A single glutamate stands out in a largely hydrophobic stretch of helix on our target, an SCP2 domain-containing protein from Sphingomonas. A 93-residue minibinder lays its second and third helices over this site, surrounding the glutamate with a tryptophan, a leucine and an arginine. Every complex here is a computed model, and every binding outcome is a prediction rather than a measurement.

Target sequence: MTFAAAAVQPAVPLETLDHWLGDFRDRFNANVRAAKLTAGWNRRLLVDATDTARSVVLTVTGTRVTDIRDGTEGTGDTPFVTLSGEERTLIEIFAGRYNPSSAVIDGQLEVYSDARDKVKLEALAMVIWGL

Starting binder: SNNDLQARKDAEEILALFQELKEAIEKAIATGDPQLKAKLGGFAKAWLAIVFQVEYFVQKFPEHEELIKQLLEKSIEVLLTLREAKRIVKANS

Folding the sequences together gives this model.
């Protein structure tokens, strides 16, 4: 390694929804408290980017995020929990740079779910990103 | 029955924990506590700890649907109070 060559770094990860959803999966799946919170909780998290008309589904089964896939086709039949907002907002949330509770308060994130699922999602956000 | 009595006692204890937390947050808001920003993490952790007790209650007493509803409603009530505290901190930053 030369001193100039030592500055050669891997490309900075793309600032994309795909990258940060993958990061979220990895954080979720490494987190013992997330596993506790999701025991018996099987859901599809529908990430709905309203401005780009993009939908990404994260499947939560057996206390793990087991799949990330564009669209709802072929993702099974467990209930949805929908996180809806502009794609940039969703990127900031899943990067851990924008608190999901703040995004809801600011009117930039809508969560469509029953009341118990809303409590579970808030608890998960606290566990994953440390509030 | 003993199951019903125990479920009610456990639910009352959890409701009291939520109420105590709600009152602590409300006091910090009402008094303009200069340490509110620093306390948000502790309030969030307390709420989360109580939510884990609700999940345990549901596993232990799944048939007690009315008590479960009360616990969930209270958890949301306190969460909304915590969100108001977060809004105040954001507005003051």
């Amino acid at each position: 390694m030369t001193f100039a060559a030592a500055a050669v770094q891997p490309a900075v990860p793309l600032e994309t929804l795909d990258h940060w959803l993958g990061d979220f999966r990895d954080r979720f799946n490494a987190n013992v408290r997330a596993a506790k919170l999701t025991a018996g909780w099987n859901r599809r998290l529908l990430v709905d980017a309203t401005d780009t008309a993009r939908s990404v589904v994260l499947t939560v089964t057996g206390t793990r995020v087991t799949d990330i896939r564009d669209g709802t086709e072929g993702t099974g039949d467990t209930p949805f929990v929908t996180l809806s907002g502009e794609e940039r907002t969703l990127i900031e949330i899943f990067a851990g740079r924008y608190n999901p509770s703040s995004a809801v308060i600011d009117g930039q994130l809508e969560v469509y779910s029953d009341a118990r699922d809303k409590v579970k999602l808030e608890a998960l956000a606290m566990v994953i990103w440390g509030l | 029955s003993n199951n019903d009595l125990q479920a009610r006692k456990d639910a009352e204890e959890i409701l009291a924990l939520f109420q105590e937390l709600k009152e602590a947050i409300e006091k910090a808001i009402a008094t303009g506590d200069p340490q509110l920003k620093a306390k948000l993490g502790g309030f969030a952790k307390a709420w989360l700890a109580i939510v884990f007790q609700v999940e345990y209650f549901v596993q232990k007493f799944p048939e007690h649907e009315e008590l479960i509803k009360q616990l969930l409603e209270k958890s949301i009530e306190v969460l909304l109070t915590l969100r108001e505290a977060k809004r105040i901190v954001k507005a003051n930053s």

Each design adds mutations to the best design so far, and only improvements are carried forward.

What does E55P/K86R do to the starting binder? Glu55, on helix 2, forms salt bridges with the target's Arg116 and Lys120. Lys86, on helix 3, only grazes target residues Asn99, Ser101 and Leu131.

Result: Predicted affinity decreases, and the binder cannot be placed reliably. Proline removes the charge and probably disturbs helix 2, though either mutation could contribute.

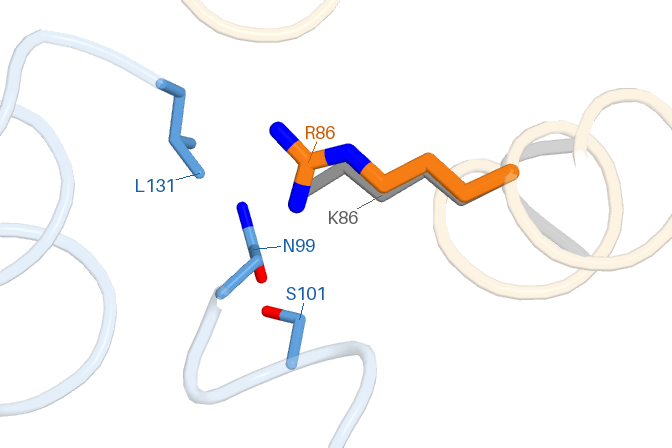
K86R overlaid on the earlier pose near target Asn99, Ser101 and Leu131, with the old side chain gray, the new one orange and target residues blue. These views use one predicted model apiece and draw its polar contacts as dashes; the discussion ignores those that don't recur across predictions.

How does S75G/I76L fare? On helix 3, Ser75 brushes the target's Val119, while Ile76 rests against both Val119 and Ala115.

Result: Predicted affinity rises sharply, and both mutations are carried forward. Leu76 keeps Ala115 and trades Val119 for target Lys118. Elsewhere, binder Glu55, Leu72 and Lys86 gain contacts with target Leu37, Val119 and Ile105, respectively, while binder Phe52 leaves target Lys36. Leucine branches farther from the backbone than isoleucine, which may help the helix settle, but this pair alone cannot assign the credit.

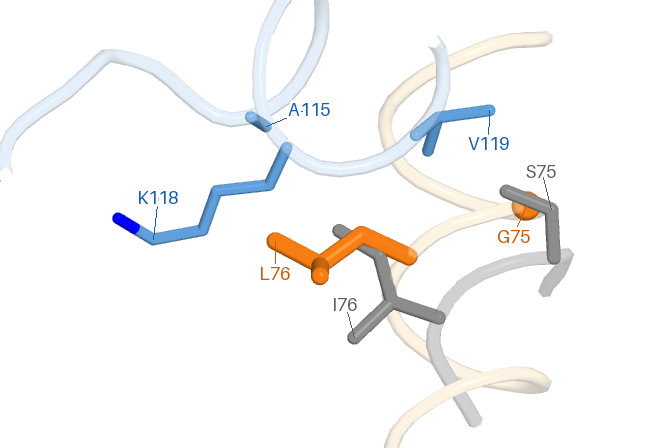
S75G and I76L beside target Ala115, Lys118 and Val119.

What happens with V51F/E73Q? Val51, on helix 2, sits against the target's Val119, and Glu73, on helix 3, hardly reaches target Ala115.

Result: This is a far poorer predicted binder, with no dependable model of the complex. A phenyl ring may be too large for the space valine fills, although the Glu73 mutation could share the blame.

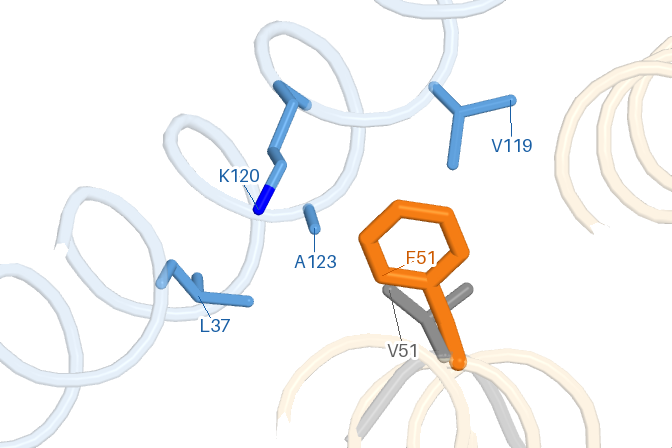
V51F overlaid on the earlier pose among target Leu37, Val119, Lys120 and Ala123.

And V51L/L79F? Here the valine touching target Val119 becomes leucine, while Leu79, which lies against target Glu122 from helix 3, becomes aromatic.

Result: Predicted affinity falls steeply, and the binder's placement is uncertain. Both designs that enlarge Val51 fare badly, suggesting a tight fit there, but each has a second mutation, and Phe79 could cause crowding of its own.

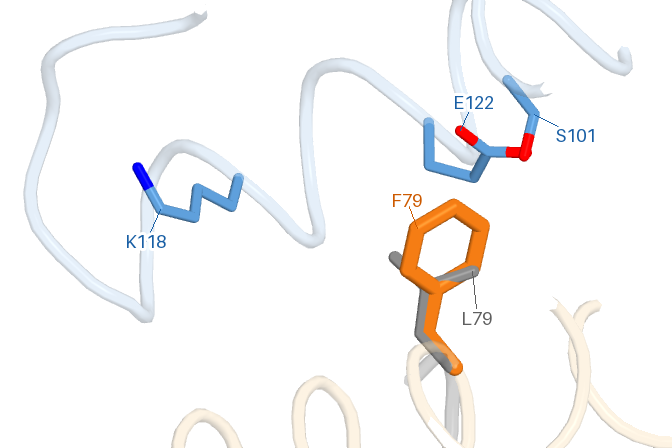
L79F overlaid on the earlier pose near target Ser101, Lys118 and Glu122.

What if L76I restores isoleucine while Gly75 stays? The binder's Leu76 currently nestles against target Ala115 and Lys118.

Result: Predicted affinity decreases greatly, so Leu76 stays. Ile76 returns from Lys118 to target Val119, and binder Phe52 regains target Lys36. Binder Glu55 and Lys86 lose their contacts with target Leu37 and Ile105. This single change shows that leucine matters, and since the two side chains are isomers, shape is the likely reason.

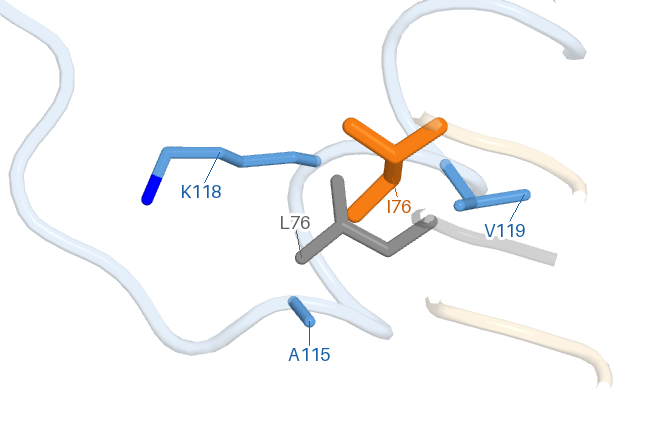
L76I with target Ala115, Lys118 and Val119.

How does the charge reversal R87E play out? Arg87, on helix 3, leans on the target's Ile105.

Result: The design is a much poorer predicted binder. Glu87 still touches Ile105, but its binder neighbor Lys86 no longer does. That small difference hardly explains so large a loss; repulsion from the target's nearby Asp106 is one possibility.

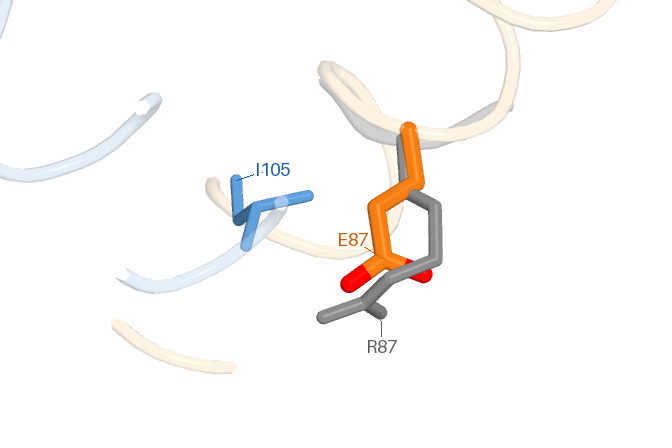
R87E next to target Ile105.

What comes of W47R? From helix 2, Trp47 spreads its ring across target Val119, Glu122, Ala123 and Met126.

Result: Predicted affinity falls a long way, and the binder adopts a different pose. Arg47 forms a salt bridge with Glu122, but the tryptophan's packing is gone. An ion pair apparently cannot replace a broad ring on this mostly nonpolar surface.

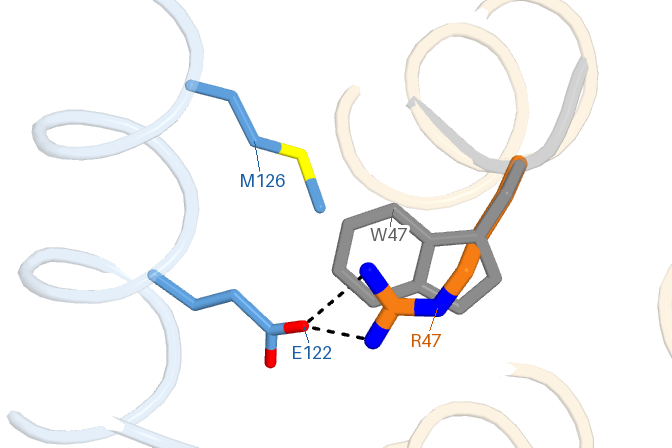
W47R near target Glu122 and Met126, with the old binder overlaid on the new pose.

Where does G75Y/R83P lead? Both positions are on helix 3. Gly75 only skims target Val119, whereas Arg83 hydrogen-bonds to target Ser101, lies along Val104 and Ile105, and forms a salt bridge with Glu122.

Result: Predicted affinity decreases sharply, and no convincing complex emerges. Proline cannot supply arginine's polar interactions and may kink the helix, while tyrosine may not fit where glycine did. The two effects cannot be separated here.

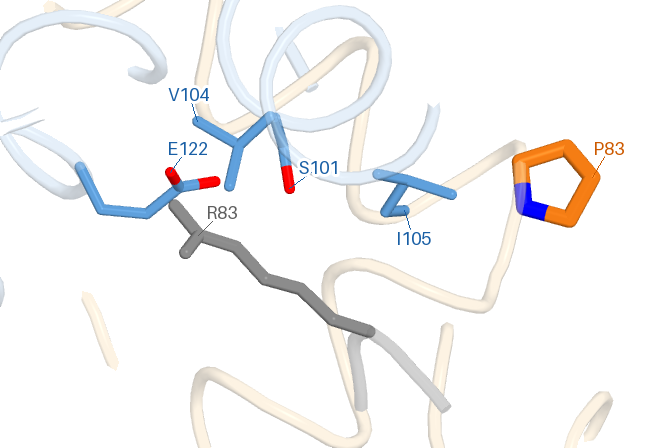
R83P overlaid on the earlier pose by target Ser101, Val104, Ile105 and Glu122.

What about R83W alone? This puts an aromatic ring in place of the arginine that links target Ser101, Val104 and Ile105 with Glu122.

Result: Predicted affinity falls. Trp83 covers Ser101, Val104 and Ile105, but makes neither the hydrogen bond nor the salt bridge. Because the packing survives, the missing polar interactions are the likely cost.

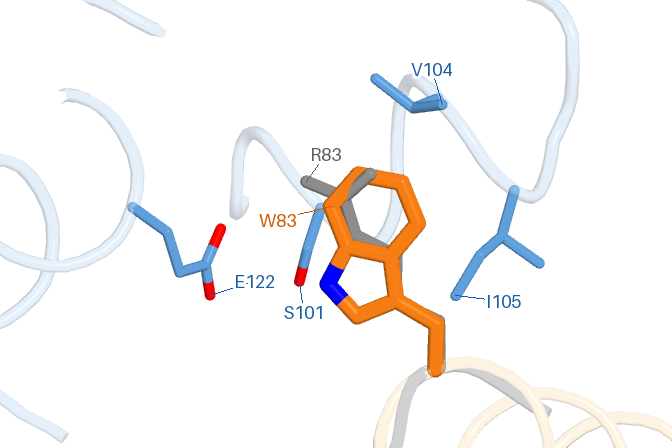
R83W among target Ser101, Val104, Ile105 and Glu122.

How does L72Y compare? Leu72, on helix 3, touches the target's Arg116 and Val119.

Result: This is a better predicted binder and becomes the best design so far. Tyr72 retains both contacts and also reaches target Lys120, packing against it and forming a hydrogen bond. Tyrosine plausibly suits this spot because its ring can lie along the carbon chains of arginine and lysine while its hydroxyl finds a polar partner.

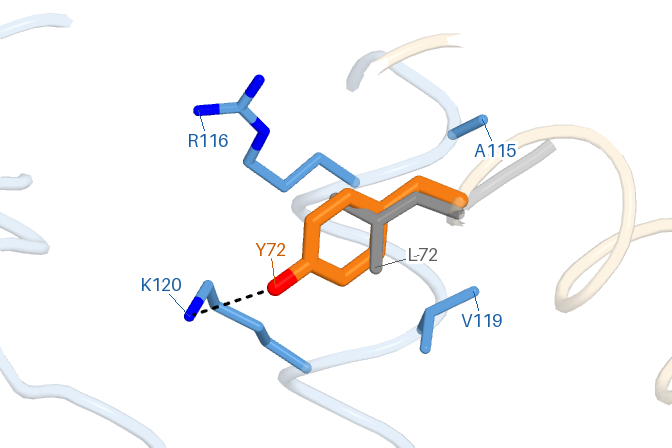
L72Y with target Ala115, Arg116, Val119 and Lys120.

What is the effect of K90H? Near the end of helix 3, Lys90 makes a salt bridge with the target's Asp106.

Result: Predicted affinity is about the same, and Lys90 is kept. His90 gives up the bridge and merely brushes target Ser102. An ion pair at the rim may be worth little because water competes for both charges.

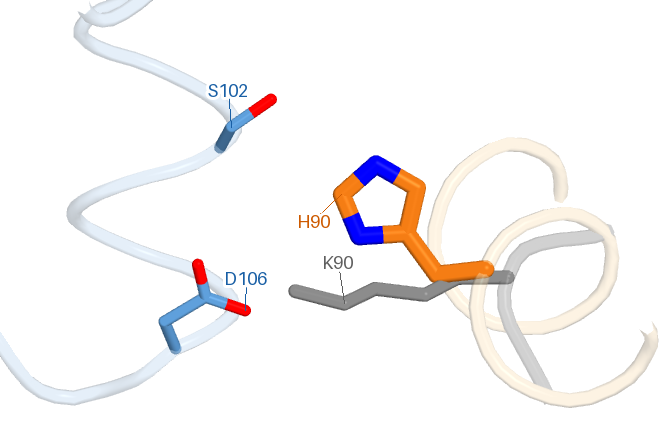
K90H near target Ser102 and Asp106.

What does V78T bring? Val78 sits on helix 3 and has no consistent contact with the target.

Result: Predicted affinity holds steady, so the mutation is left behind. Thr78 finds no lasting target partner either, which probably explains why this similarly shaped but more polar residue is tolerated.

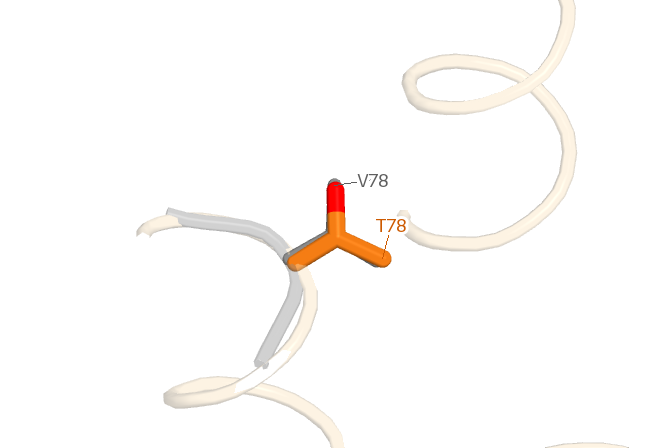
V78T on the binder, with no target residue close enough to be drawn.

How does the binder respond to G41F? Gly41, on helix 2, makes only glancing contact with Leu131, the target's last residue.

Result: Predicted affinity is essentially unchanged, and Gly41 remains. Phe41 does settle against Leu131, but a contact with a potentially mobile chain end may add little.

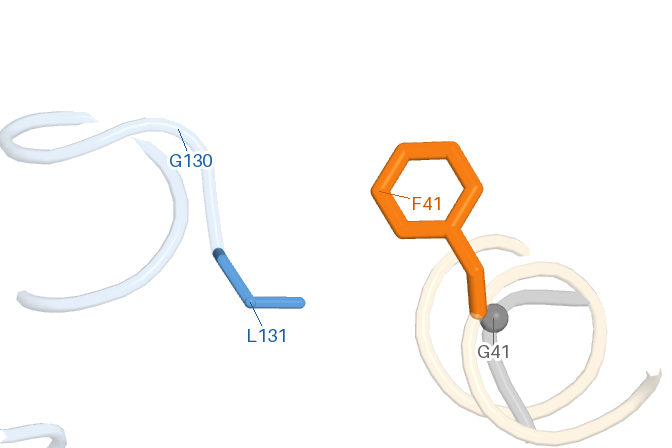
G41F beside target Gly130 and Leu131.

What does the pair R83W/K86R do? In the best design so far, Arg83 contacts target Val104 and Ile105 and pairs with Glu122, while binder Lys86 also rests on Ile105.

Result: The combination is a poorer predicted binder. Trp83 touches Ile105 and target Ser101, even hydrogen-bonding to the serine, but Arg86 only grazes target Asn99, Glu122 and Leu131. Both Trp83 designs lack the salt bridge to Glu122, making that a plausible common cause, and arginine one turn along does not restore it.

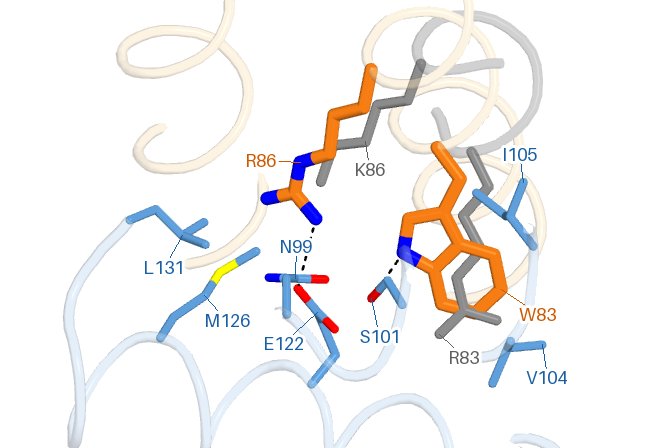
R83W and K86R with target residues including Ser101, Ile105, Glu122 and Leu131.

What follows from Y72D? The binder's Tyr72 lies against target Arg116, Val119 and Lys120, with a hydrogen bond to the lysine.

Result: Predicted affinity decreases. Asp72 touches only Arg116, and binder Arg83 loses target Val104. Although its charge complements this basic patch, aspartate seems too short to cover the surface that tyrosine does.

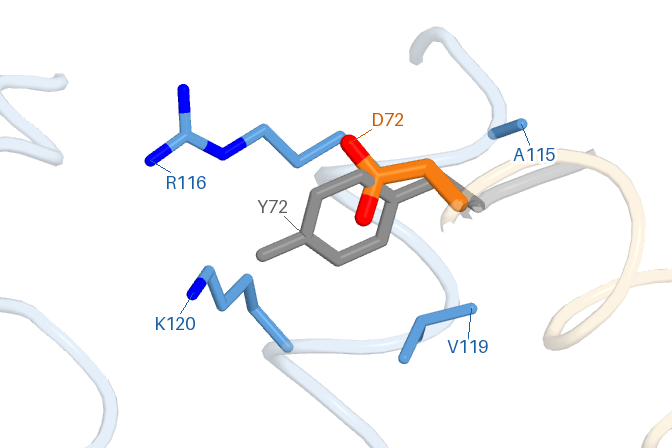
Y72D with target Ala115, Arg116, Val119 and Lys120.

How does E55Q/K69D turn out? Glu55, on helix 2, touches target Leu37 and forms a salt bridge with Lys120. Lys69, on helix 3, has no regular target partner.

Result: Predicted affinity stays about level, and neither mutation is adopted. Gln55 keeps Leu37 and hydrogen-bonds to Lys120 and the backbone of target Ala39. Asp69 gains a salt bridge with target Arg116, while binder Tyr72 loses its hydrogen bond to Lys120. Gains and losses may cancel; in this combination, at least, position 55 does not need a charge.

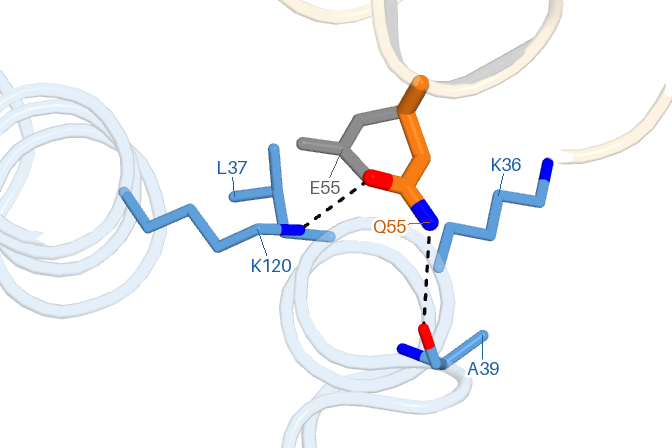
E55Q among target Lys36, Leu37, Ala39 and Lys120.

The best design overall carries L72Y/S75G/I76L. It is a far better predicted binder than the start, and its interface is modeled with confidence.

Final binder: SNNDLQARKDAEEILALFQELKEAIEKAIATGDPQLKAKLGGFAKAWLAIVFQVEYFVQKFPEHEELIKQLYEKGLEVLLTLREAKRIVKANS

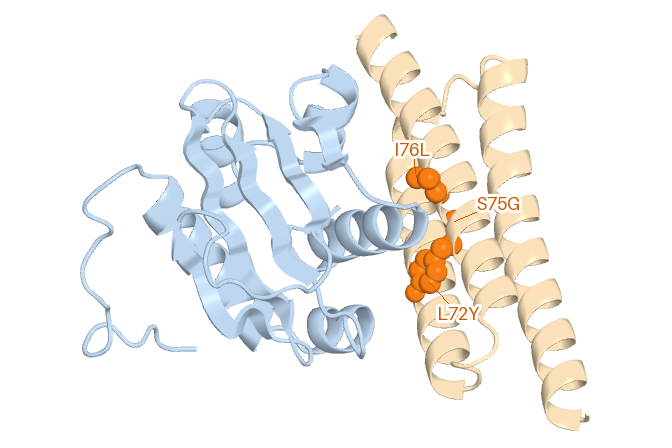
The whole final complex, with the target pale blue, the binder pale orange and the side chains that differ from the start as orange spheres.

The predictions favor a binder that fits closely along the target helix running from Ala115 to Val127. On binder helix 2, that means a broad aromatic ring at Trp47 and probably a small hydrophobic residue at Val51. Leu48 and Phe52 extend this nonpolar face, though neither is varied, and position 55 appears to suit a polar side chain that reaches target Lys120. On helix 3, the preferences are leucine over isoleucine at 76, tyrosine at 72 for packing plus a hydrogen bond, and arginine at 83 to pair with target Glu122, which binder Leu79 also touches.

The changes to avoid are trading Trp47's ring for a charge, trading Arg83's charge for a ring, shortening position 72 to aspartate and putting glutamate at 87. Prolines within the helices and extra bulk at 51, 75 or 79 also look unfavorable, though that evidence comes only from paired mutations. The substitutions at binder positions 41, 78 and 90 make little difference to predicted affinity, so the models mainly reward side chains of well-matched shape and charge around the target's Val119, Glu122 and Ile105.